# Designing a minibinder against a DUF2132 domain-containing protein

A histidine sits in a loop on this target, next to a glycine and flanked by helices that carry acidic side chains. The target is a bacterial DUF2132 domain-containing protein, possibly a single domain of it, and the binder is a helical minibinder of 66 residues. All structures and outcomes described here are computed predictions, and none comes from an experiment.

Target sequence: MEQNSKDPLHGKRLDAILEELVDYYHGFEELGKQINIRCFNENPSINSSLKFLRKTDWARKKVESLYLYVLRQKKKKGLL

Starting binder: QSQREDLEAFIAELLQKAKAGKLDESALRKFKIMAYGQFRKALKNSAIRAEFERQMAEIKAIIRSQ

Modelled complex:
């Protein structure tokens, strides 16, 4: 039996991740183009999106993956 | 007031708060996200969005200088 790392963002708050993504993409409209889910395209807000993401593992994983990509882009541009 | 004028007033208030030491980066980010929702139509214009982003960066720099 292998012991795997469960989450590379362990301890990182989902609300912080989402806020940084919405900021990076200049709003929910552009974020929704990256991840096409209803909570980003229909009356989006941080709170409604968190509610959906907390109960929807596949969507949360997409958000977390995009965040890791954004961190890599910021590092390349010297913004971290 | 037009949405553009309301956006400009919103930005001016944030700038004033930052200069007074009453705004941190976390709060600035939350206000920025609010602005994208509240002023969505105005911020679809690329020139208006570019100026908004420039002003947010200036406010962030003021916060970091304190």
């Amino acid at each position: 039996m292998e012991q795997n790392s469960k989450d590379p963002l362990h301890g990182k708050r989902l609300d912080a991740i989402l806020e940084e993504l919405v900021d990076y993409y200049h709003g929910f409209e552009e974020l929704g183009k990256q991840i096409n889910i209803r909570c980003f395209n229909e009356n989006p807000s941080i709170n409604s999106s968190l509610k959906f993401l907390r109960k929807t593992d596949w969507a949360r994983k997409k958000v977390e993956s995009l965040y890791l990509y954004v961190l890599r882009q910021k590092k390349k541009k010297g913004l971290l | 007031q037009s949405q553009r004028e309301d956006l400009e007033a919103f930005i001016a208030e944030l700038l004033q708060k930052a200069k007074a030491g009453k705004l941190d980066e976390s709060a600035l980010r939350k206000f920025k996200i609010m602005a994208y929702g509240q002023f969505r139509k105005a911020l679809k214009n690329s020139a208006i969005r570019a100026e908004f982003e420039r002003q947010m960066a200036e406010i962030k720099a003021i916060i970091r200088s304190q």

The starting binder cannot be placed on the target with confidence. Each design is built from the current lead, meaning the best design so far, and compared with it.

## Helix 3 and the histidine loop

What does E53D, in the binder's helix 3, do to the starting design?

Computed binding goes up. The binder now has a defined pose, in which its Asp53 forms a hydrogen bond with the target's His26. Aspartate keeps glutamate's charge on a side chain one carbon shorter, which may place the carboxylate at a better distance from the histidine ring. E53D is carried forward in the current lead.

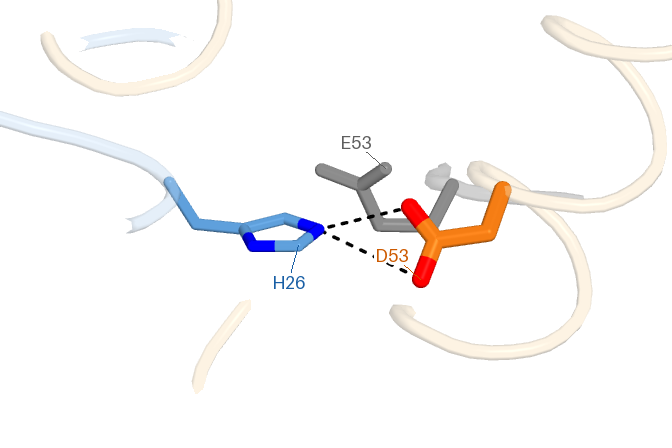
E53D beside the target's His26, with the old side chain in gray, the new one in orange and the target residue in blue. Only one of the repeated predictions is pictured each time, with dashes for its possible hydrogen bonds; the text goes by what most predictions agree on, which may be fewer bonds.

## The face of helix 2

How does the current lead respond to K32R/R40P in helix 2?

This design ranks worse. In the lead, the binder's Lys32 makes a salt bridge with the target's Asp23, as its Arg40 does with the target's Glu29; the variant has no reliable placement. Arginine preserves the charge at position 32, whereas proline removes it at 40 and can distort a helix. Proline is the likelier cause, though the pair does not establish that.

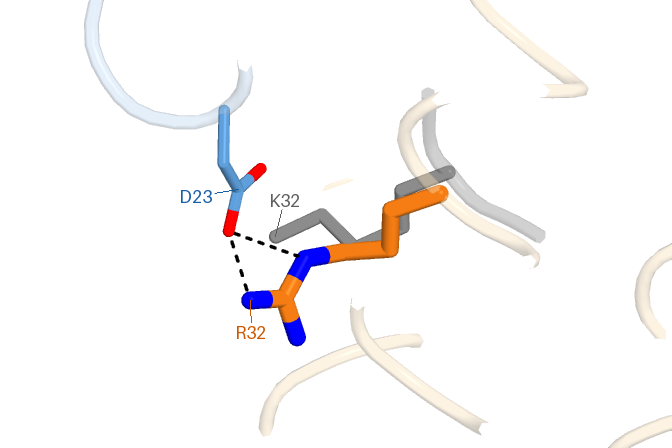
The K32R substitution near the target's Asp23.

Does it matter if I33L replaces an isoleucine in helix 2 with its isomer?

Yes, predicted affinity is far lower. The binder's Ile33 rests against the target's Glu19, Val22 and Ile46, and with leucine the pose becomes uncertain. Leucine is similarly hydrophobic but branches farther from the backbone, so this patch seems to select for shape as well as nonpolar character.

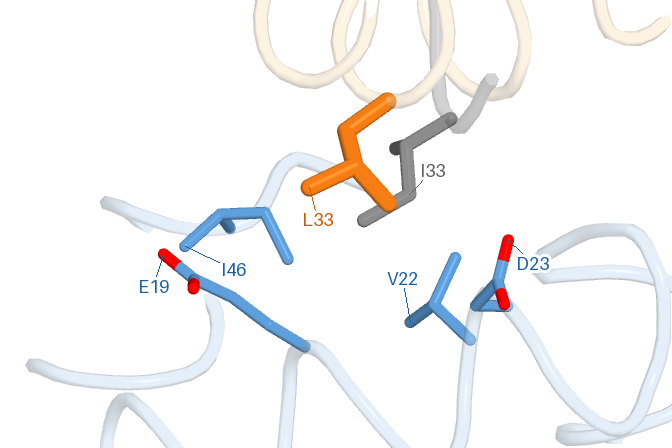
I33L among the target's Glu19, Val22, Asp23 and Ile46.

What about a small polar side chain at the same position, I33S?

The design comes out far behind in the prediction. Serine offers little carbon surface to replace isoleucine's packing against the target's Glu19, Val22 and Ile46. That probably explains why no dependable complex emerges.

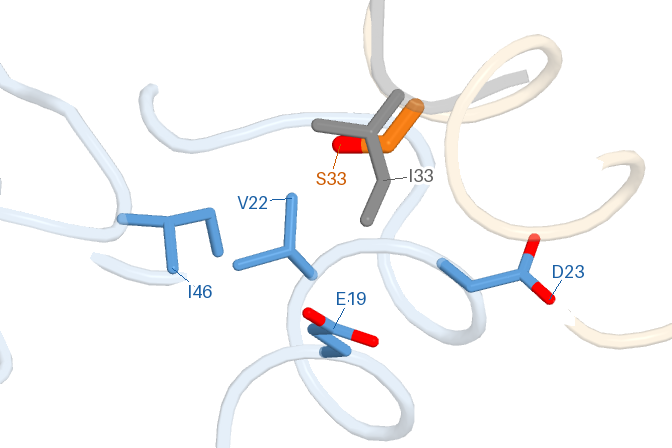
I33S laid onto the earlier design's pose, with the target's Glu19, Val22, Asp23 and Ile46.

Suppose K32Y/K44H exchanges two lysines of helix 2 for ring-shaped side chains. What follows?

Computed binding goes down sharply. The binder's Lys32 and Lys44 form salt bridges with the target's Asp23 and Glu29, respectively, and the variant cannot be positioned confidently. Tyrosine is neutral and histidine mostly so, which suggests lost attraction to an acidic surface, although neither substitution can be singled out.

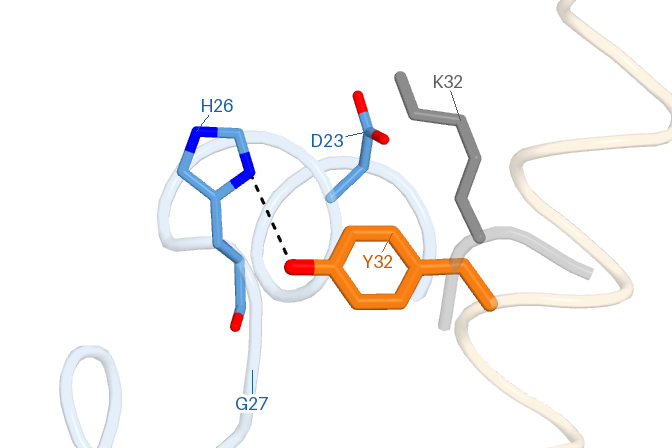
K32Y with the target's Asp23, His26 and Gly27.

How does the same tyrosine fare alongside a change in helix 3, as K32Y/D53V?

It ranks far worse. Tyrosine cannot make the salt bridge from the binder's Lys32 to the target's Asp23, and valine's side chain cannot make the hydrogen bond from the binder's Asp53 to the target's His26. The pose is unresolved, and either loss could contribute.

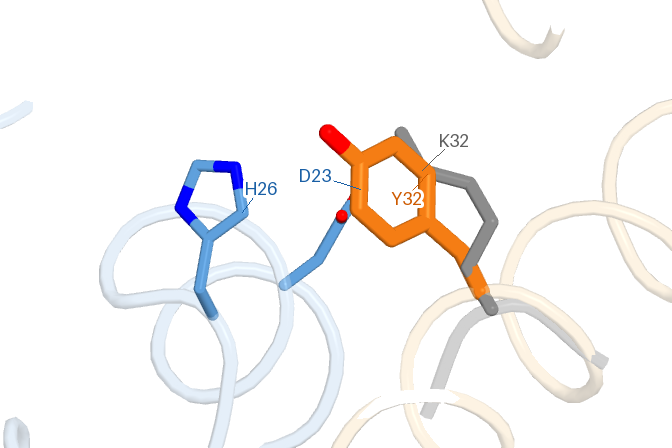
K32Y superimposed on the earlier design's pose, near the target's Asp23 and His26.

What happens when neighboring binder residues change together in K32L/I33V?

Predicted affinity is much lower. Leucine removes the charge that pairs with the target's Asp23, while valine keeps isoleucine's branching but has less reach toward the target's Glu19, Val22 and Ile46. The variant has no trustworthy pose, and the two effects cannot be separated.

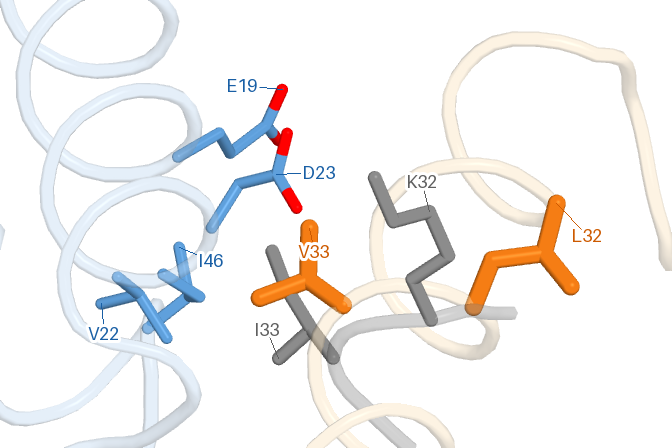
I33V and K32L facing the target's Glu19, Val22, Asp23 and Ile46.

## Helices 2 and 3 along the loop

What comes of R40K/R49M, which replaces an arginine in helix 2 and another in helix 3?

Computed binding goes up by a large margin. The binder's Lys40 retains the salt bridge that Arg40 makes with the target's Glu29. Its Met49 packs against the target's His26, which Arg49 only grazes, and its Lys32 gains packing against the target's Asp23. Methionine's flexible, nonpolar chain suits a histidine ring and is a plausible source of the gain, but neither substitution is tested alone. Both pass into the current lead.

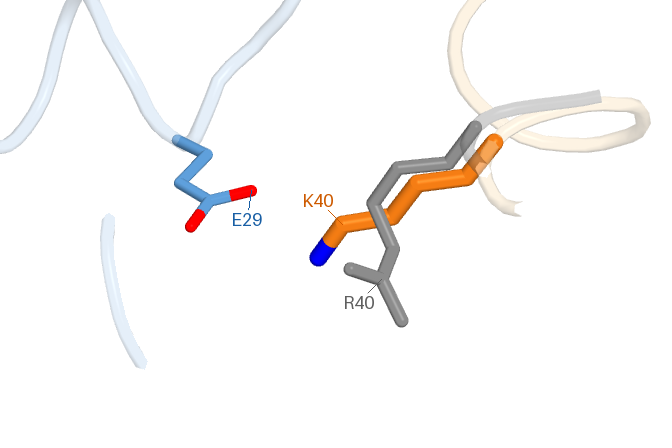
R40K next to the target's Glu29.

Where does K32R/Y36E, in helix 2, stand against this new lead?

It falls far behind in the prediction. The binder's Tyr36 hydrogen-bonds to the target's Asp23 and lies across Asp23, His26 and Gly27, while its Lys32 packs and pairs with that same aspartate. Glutamate removes the ring and brings negative charge toward an acid, which may be why the pose becomes uncertain. This design alone cannot exclude a role for Arg32.

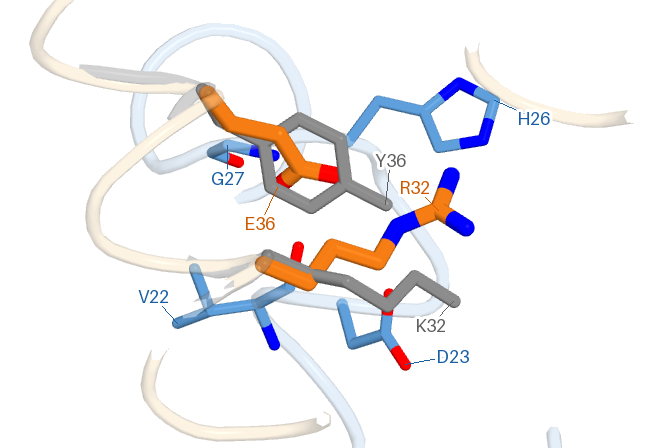
Y36E and K32R laid onto the earlier design's pose, with the target's Val22, Asp23, His26 and Gly27.

## Around the target's Glu19

What is the effect of I33Q, which puts a longer polar side chain in helix 2?

The design ranks much worse. Isoleucine's contacts with the target's Glu19, Val22 and Ile46 give way to an uncertain placement. Glutamine has more reach than serine, but its unbranched chain and polar amide appear to be a poor match for this largely nonpolar patch.

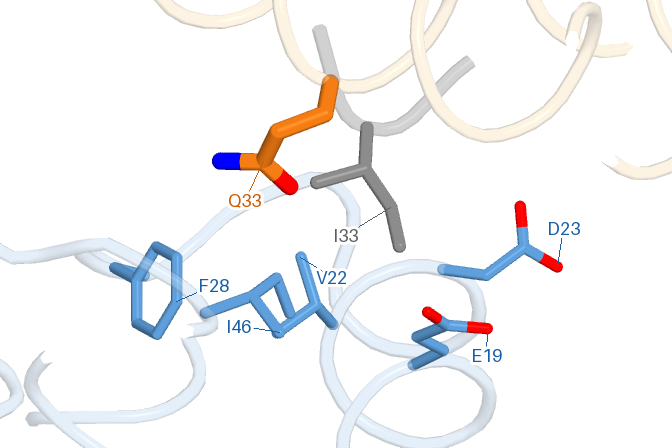
I33Q with the target's Glu19, Val22, Asp23, Phe28 and Ile46.

One turn earlier in helix 2, how does R29Y perform?

Predicted affinity drops steeply. The binder's Arg29 lies along the target's Glu19, Glu20 and Asp23, whereas the tyrosine variant finds no convincing pose. A rigid aromatic ring may be unable to follow that surface as the flexible arginine does.

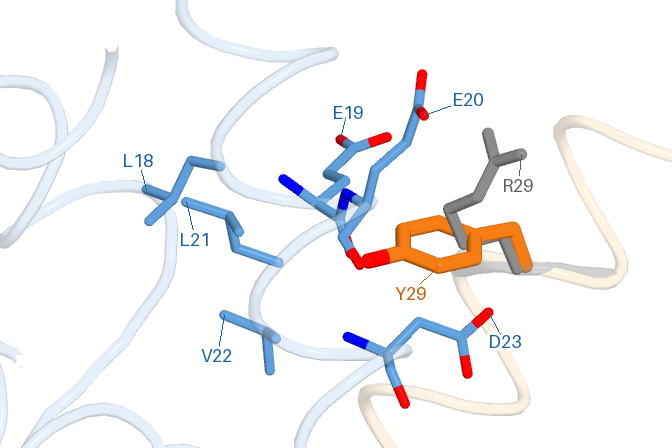
R29Y overlaid on the earlier design's pose, with the target's Leu18, Glu19, Glu20, Leu21, Val22 and Asp23.

And if that position keeps its positive charge, through R29K?

Computed binding again goes far down. A pose survives, but the binder's Lys29 touches only the target's Glu19, giving up arginine's contacts with Glu20 and Asp23. Charge alone therefore seems insufficient here, and the slender lysine may offer less useful packing surface.

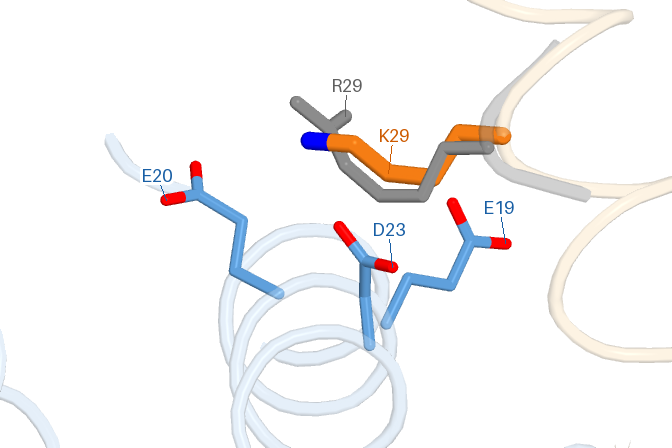
R29K beside the target's Glu19, Glu20 and Asp23.

What does I33A/D53E do, shortening a side chain in helix 2 and restoring the original glutamate in helix 3?

The pair comes out far behind in the prediction. Alanine removes most of the side chain that meets the target's Glu19, Val22 and Ile46, and glutamate lengthens the one that hydrogen-bonds to the target's His26. No reliable complex results, and this comparison cannot apportion the loss.

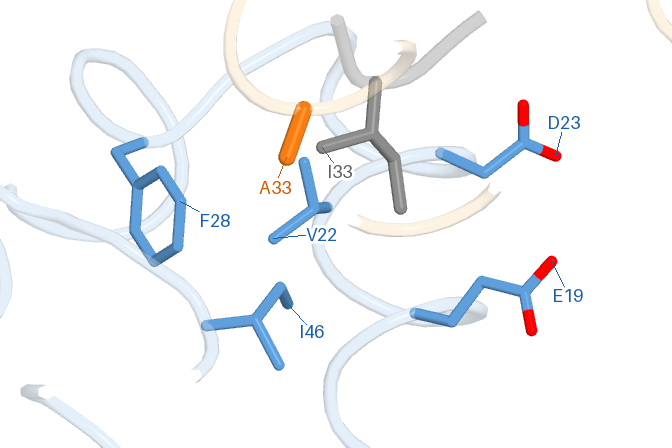
I33A opposite the target's Glu19, Val22, Asp23, Phe28 and Ile46.

## From the target's Val22 to His26

How does K32R behave on its own?

It ranks about the same, and the current lead keeps Lys32. Like lysine, the binder's Arg32 packs against the target's Asp23 and forms a salt bridge with it. The binder's Arg29 gains a salt bridge to that aspartate but also approaches the like charge of the target's Lys74, effects that may cancel. This result points to Y36E as the main liability in K32R/Y36E and, less directly because the lead has changed, to R40P in K32R/R40P.

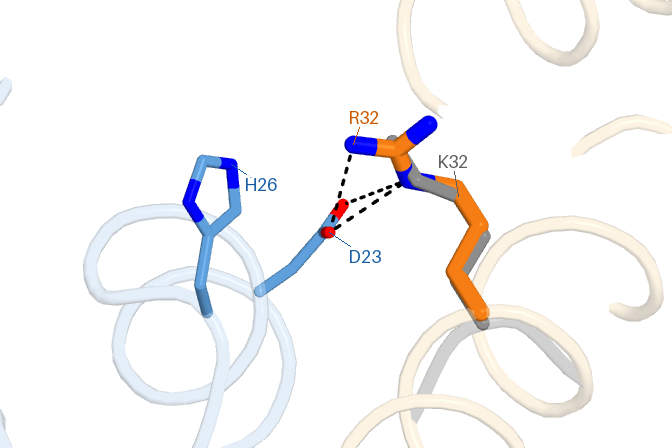
K32R with the target's Asp23 and His26.

What results when I33P places a proline in helix 2?

Predicted affinity is far lower. Isoleucine's fit against the target's Glu19, Val22 and Ile46 is gone, and the binder has no well-defined placement. Proline also lacks the backbone amide hydrogen that a helix uses, so it may disturb the neighboring interface residues.

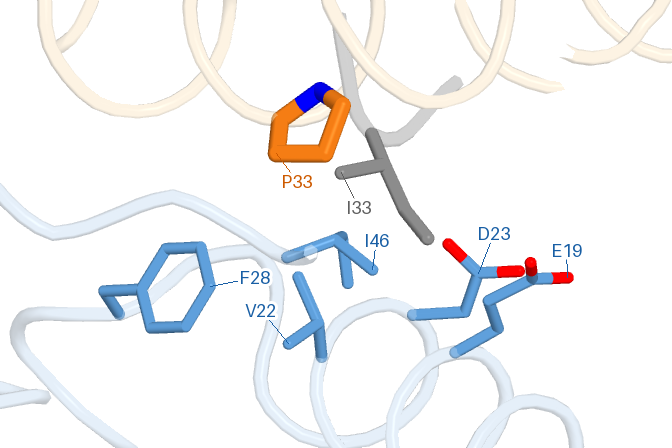
I33P near the target's Glu19, Val22, Asp23, Phe28 and Ile46.

Taken alone, what does the reversal D53E do in helix 3?

It ranks far worse than the current lead. The binder's Glu53 still touches the target's His26, but without the hydrogen bond that Asp53 makes. Since the charge is unchanged, this supports the inference from E53D that side-chain length sets the geometry of that bond.

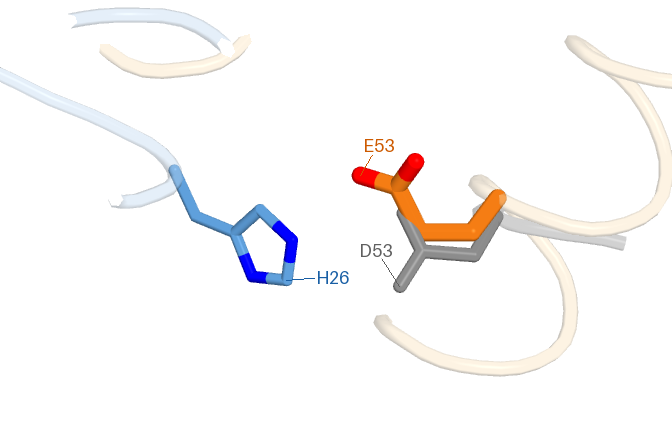
D53E alongside the target's His26.

## Helix 2 against the acidic surface

How does a branched hydrocarbon fare at binder position 29, with R29I?

It comes out ahead in the prediction. The binder's Ile29 packs against the target's Glu19 and gives up arginine's contacts with Glu20 and Asp23. Lysine keeps the same partner with the opposite outcome, so the contacts do not explain the gain. Perhaps compact isoleucine fits the carbon stem of the glutamate while losing less freedom of motion. R29I joins the current lead.

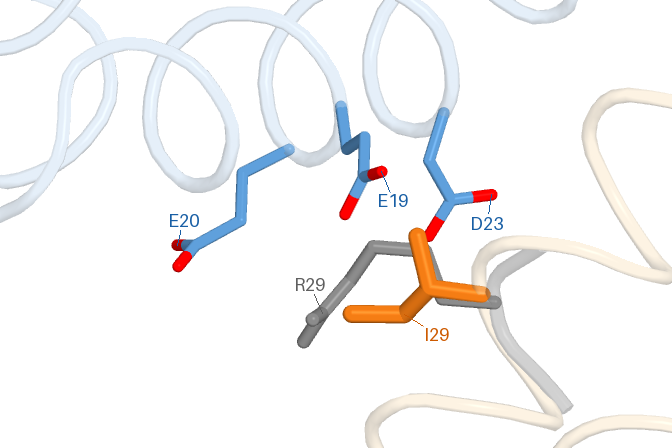
R29I facing the target's Glu19, Glu20 and Asp23.

What if I29W makes that hydrophobic side chain much larger?

Computed binding goes down heavily. The binder's Trp29 reaches beyond the target's Glu19 to Val22 and Ile46. However, the binder's Lys30 loses its packing and salt bridge with the target's Glu19, and its Lys32 no longer packs against the target's Asp23. The bulky ring seems to gain contact at its neighbors' expense, consistent with tyrosine's poor showing here.

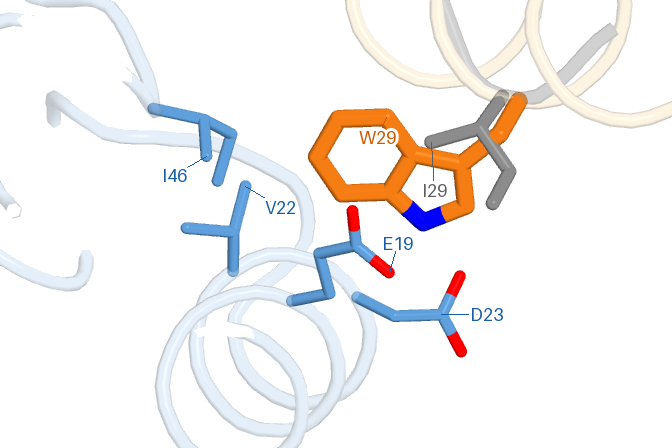
I29W with the old binder laid onto the new pose, beside the target's Glu19, Val22, Asp23 and Ile46.

What does Y36L do by trading an aromatic side chain in helix 2 for an aliphatic one?

The design ranks much worse. The binder's Tyr36 hydrogen-bonds to the side chain and backbone of the target's Asp23 and covers Asp23, His26 and Gly27. Leucine has neither the hydroxyl nor the flat ring, and the pose becomes uncertain. Together with the design containing Y36E, this suggests that the site favors tyrosine's combination of the two.

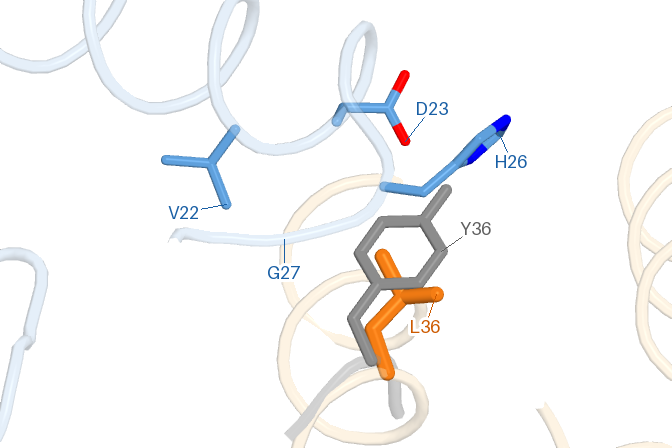
Y36L among the target's Val22, Asp23, His26 and Gly27.

## The whole interface

The best design overall carries R29I/R40K/R49M/E53D. It ranks far better than the starting binder, and its interface is predicted with confidence.

Final binder: QSQREDLEAFIAELLQKAKAGKLDESALIKFKIMAYGQFKKALKNSAIMAEFDRQMAEIKAIIRSQ

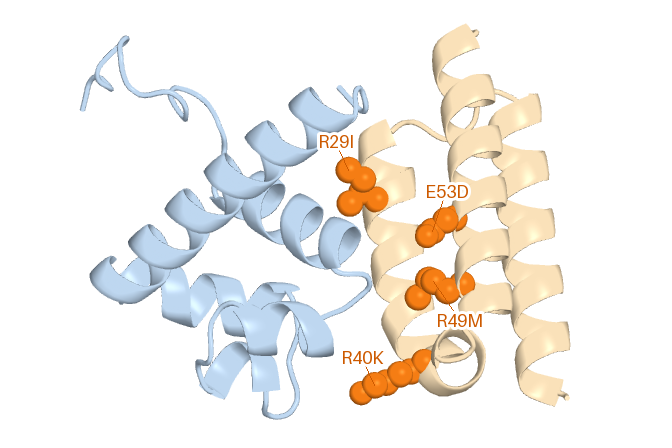
The final complex, with the target in pale blue, the binder in pale orange and the side chains that differ from the start as orange spheres.

The predictions favor a binder whose helix 2 presents Ile33 to the target's Glu19, Val22 and Ile46, and Tyr36 to the target's Asp23, His26 and Gly27. At binder position 29, compact isoleucine is preferred to arginine, while lysine and the aromatic rings tried rank far lower.

Positive side chains surround this core. The binder's Lys30 pairs with the target's Glu19, its Lys32 with Asp23, and its Lys40 and Lys44 with Glu29; arginine serves about equally at position 32. From helix 3, the favored partners for the target's His26 are a short, hydrogen-bonding Asp53 and a nonpolar Met49, although the evidence for methionine comes only in combination with R40K.

The predictions argue against reshaping the binder's Ile33 even to leucine, replacing its Tyr36 or lengthening its Asp53. They also disfavor proline in helix 2, bulk that displaces neighboring contacts and, judging from paired substitutions, removal of the positive charges that form salt bridges with the target.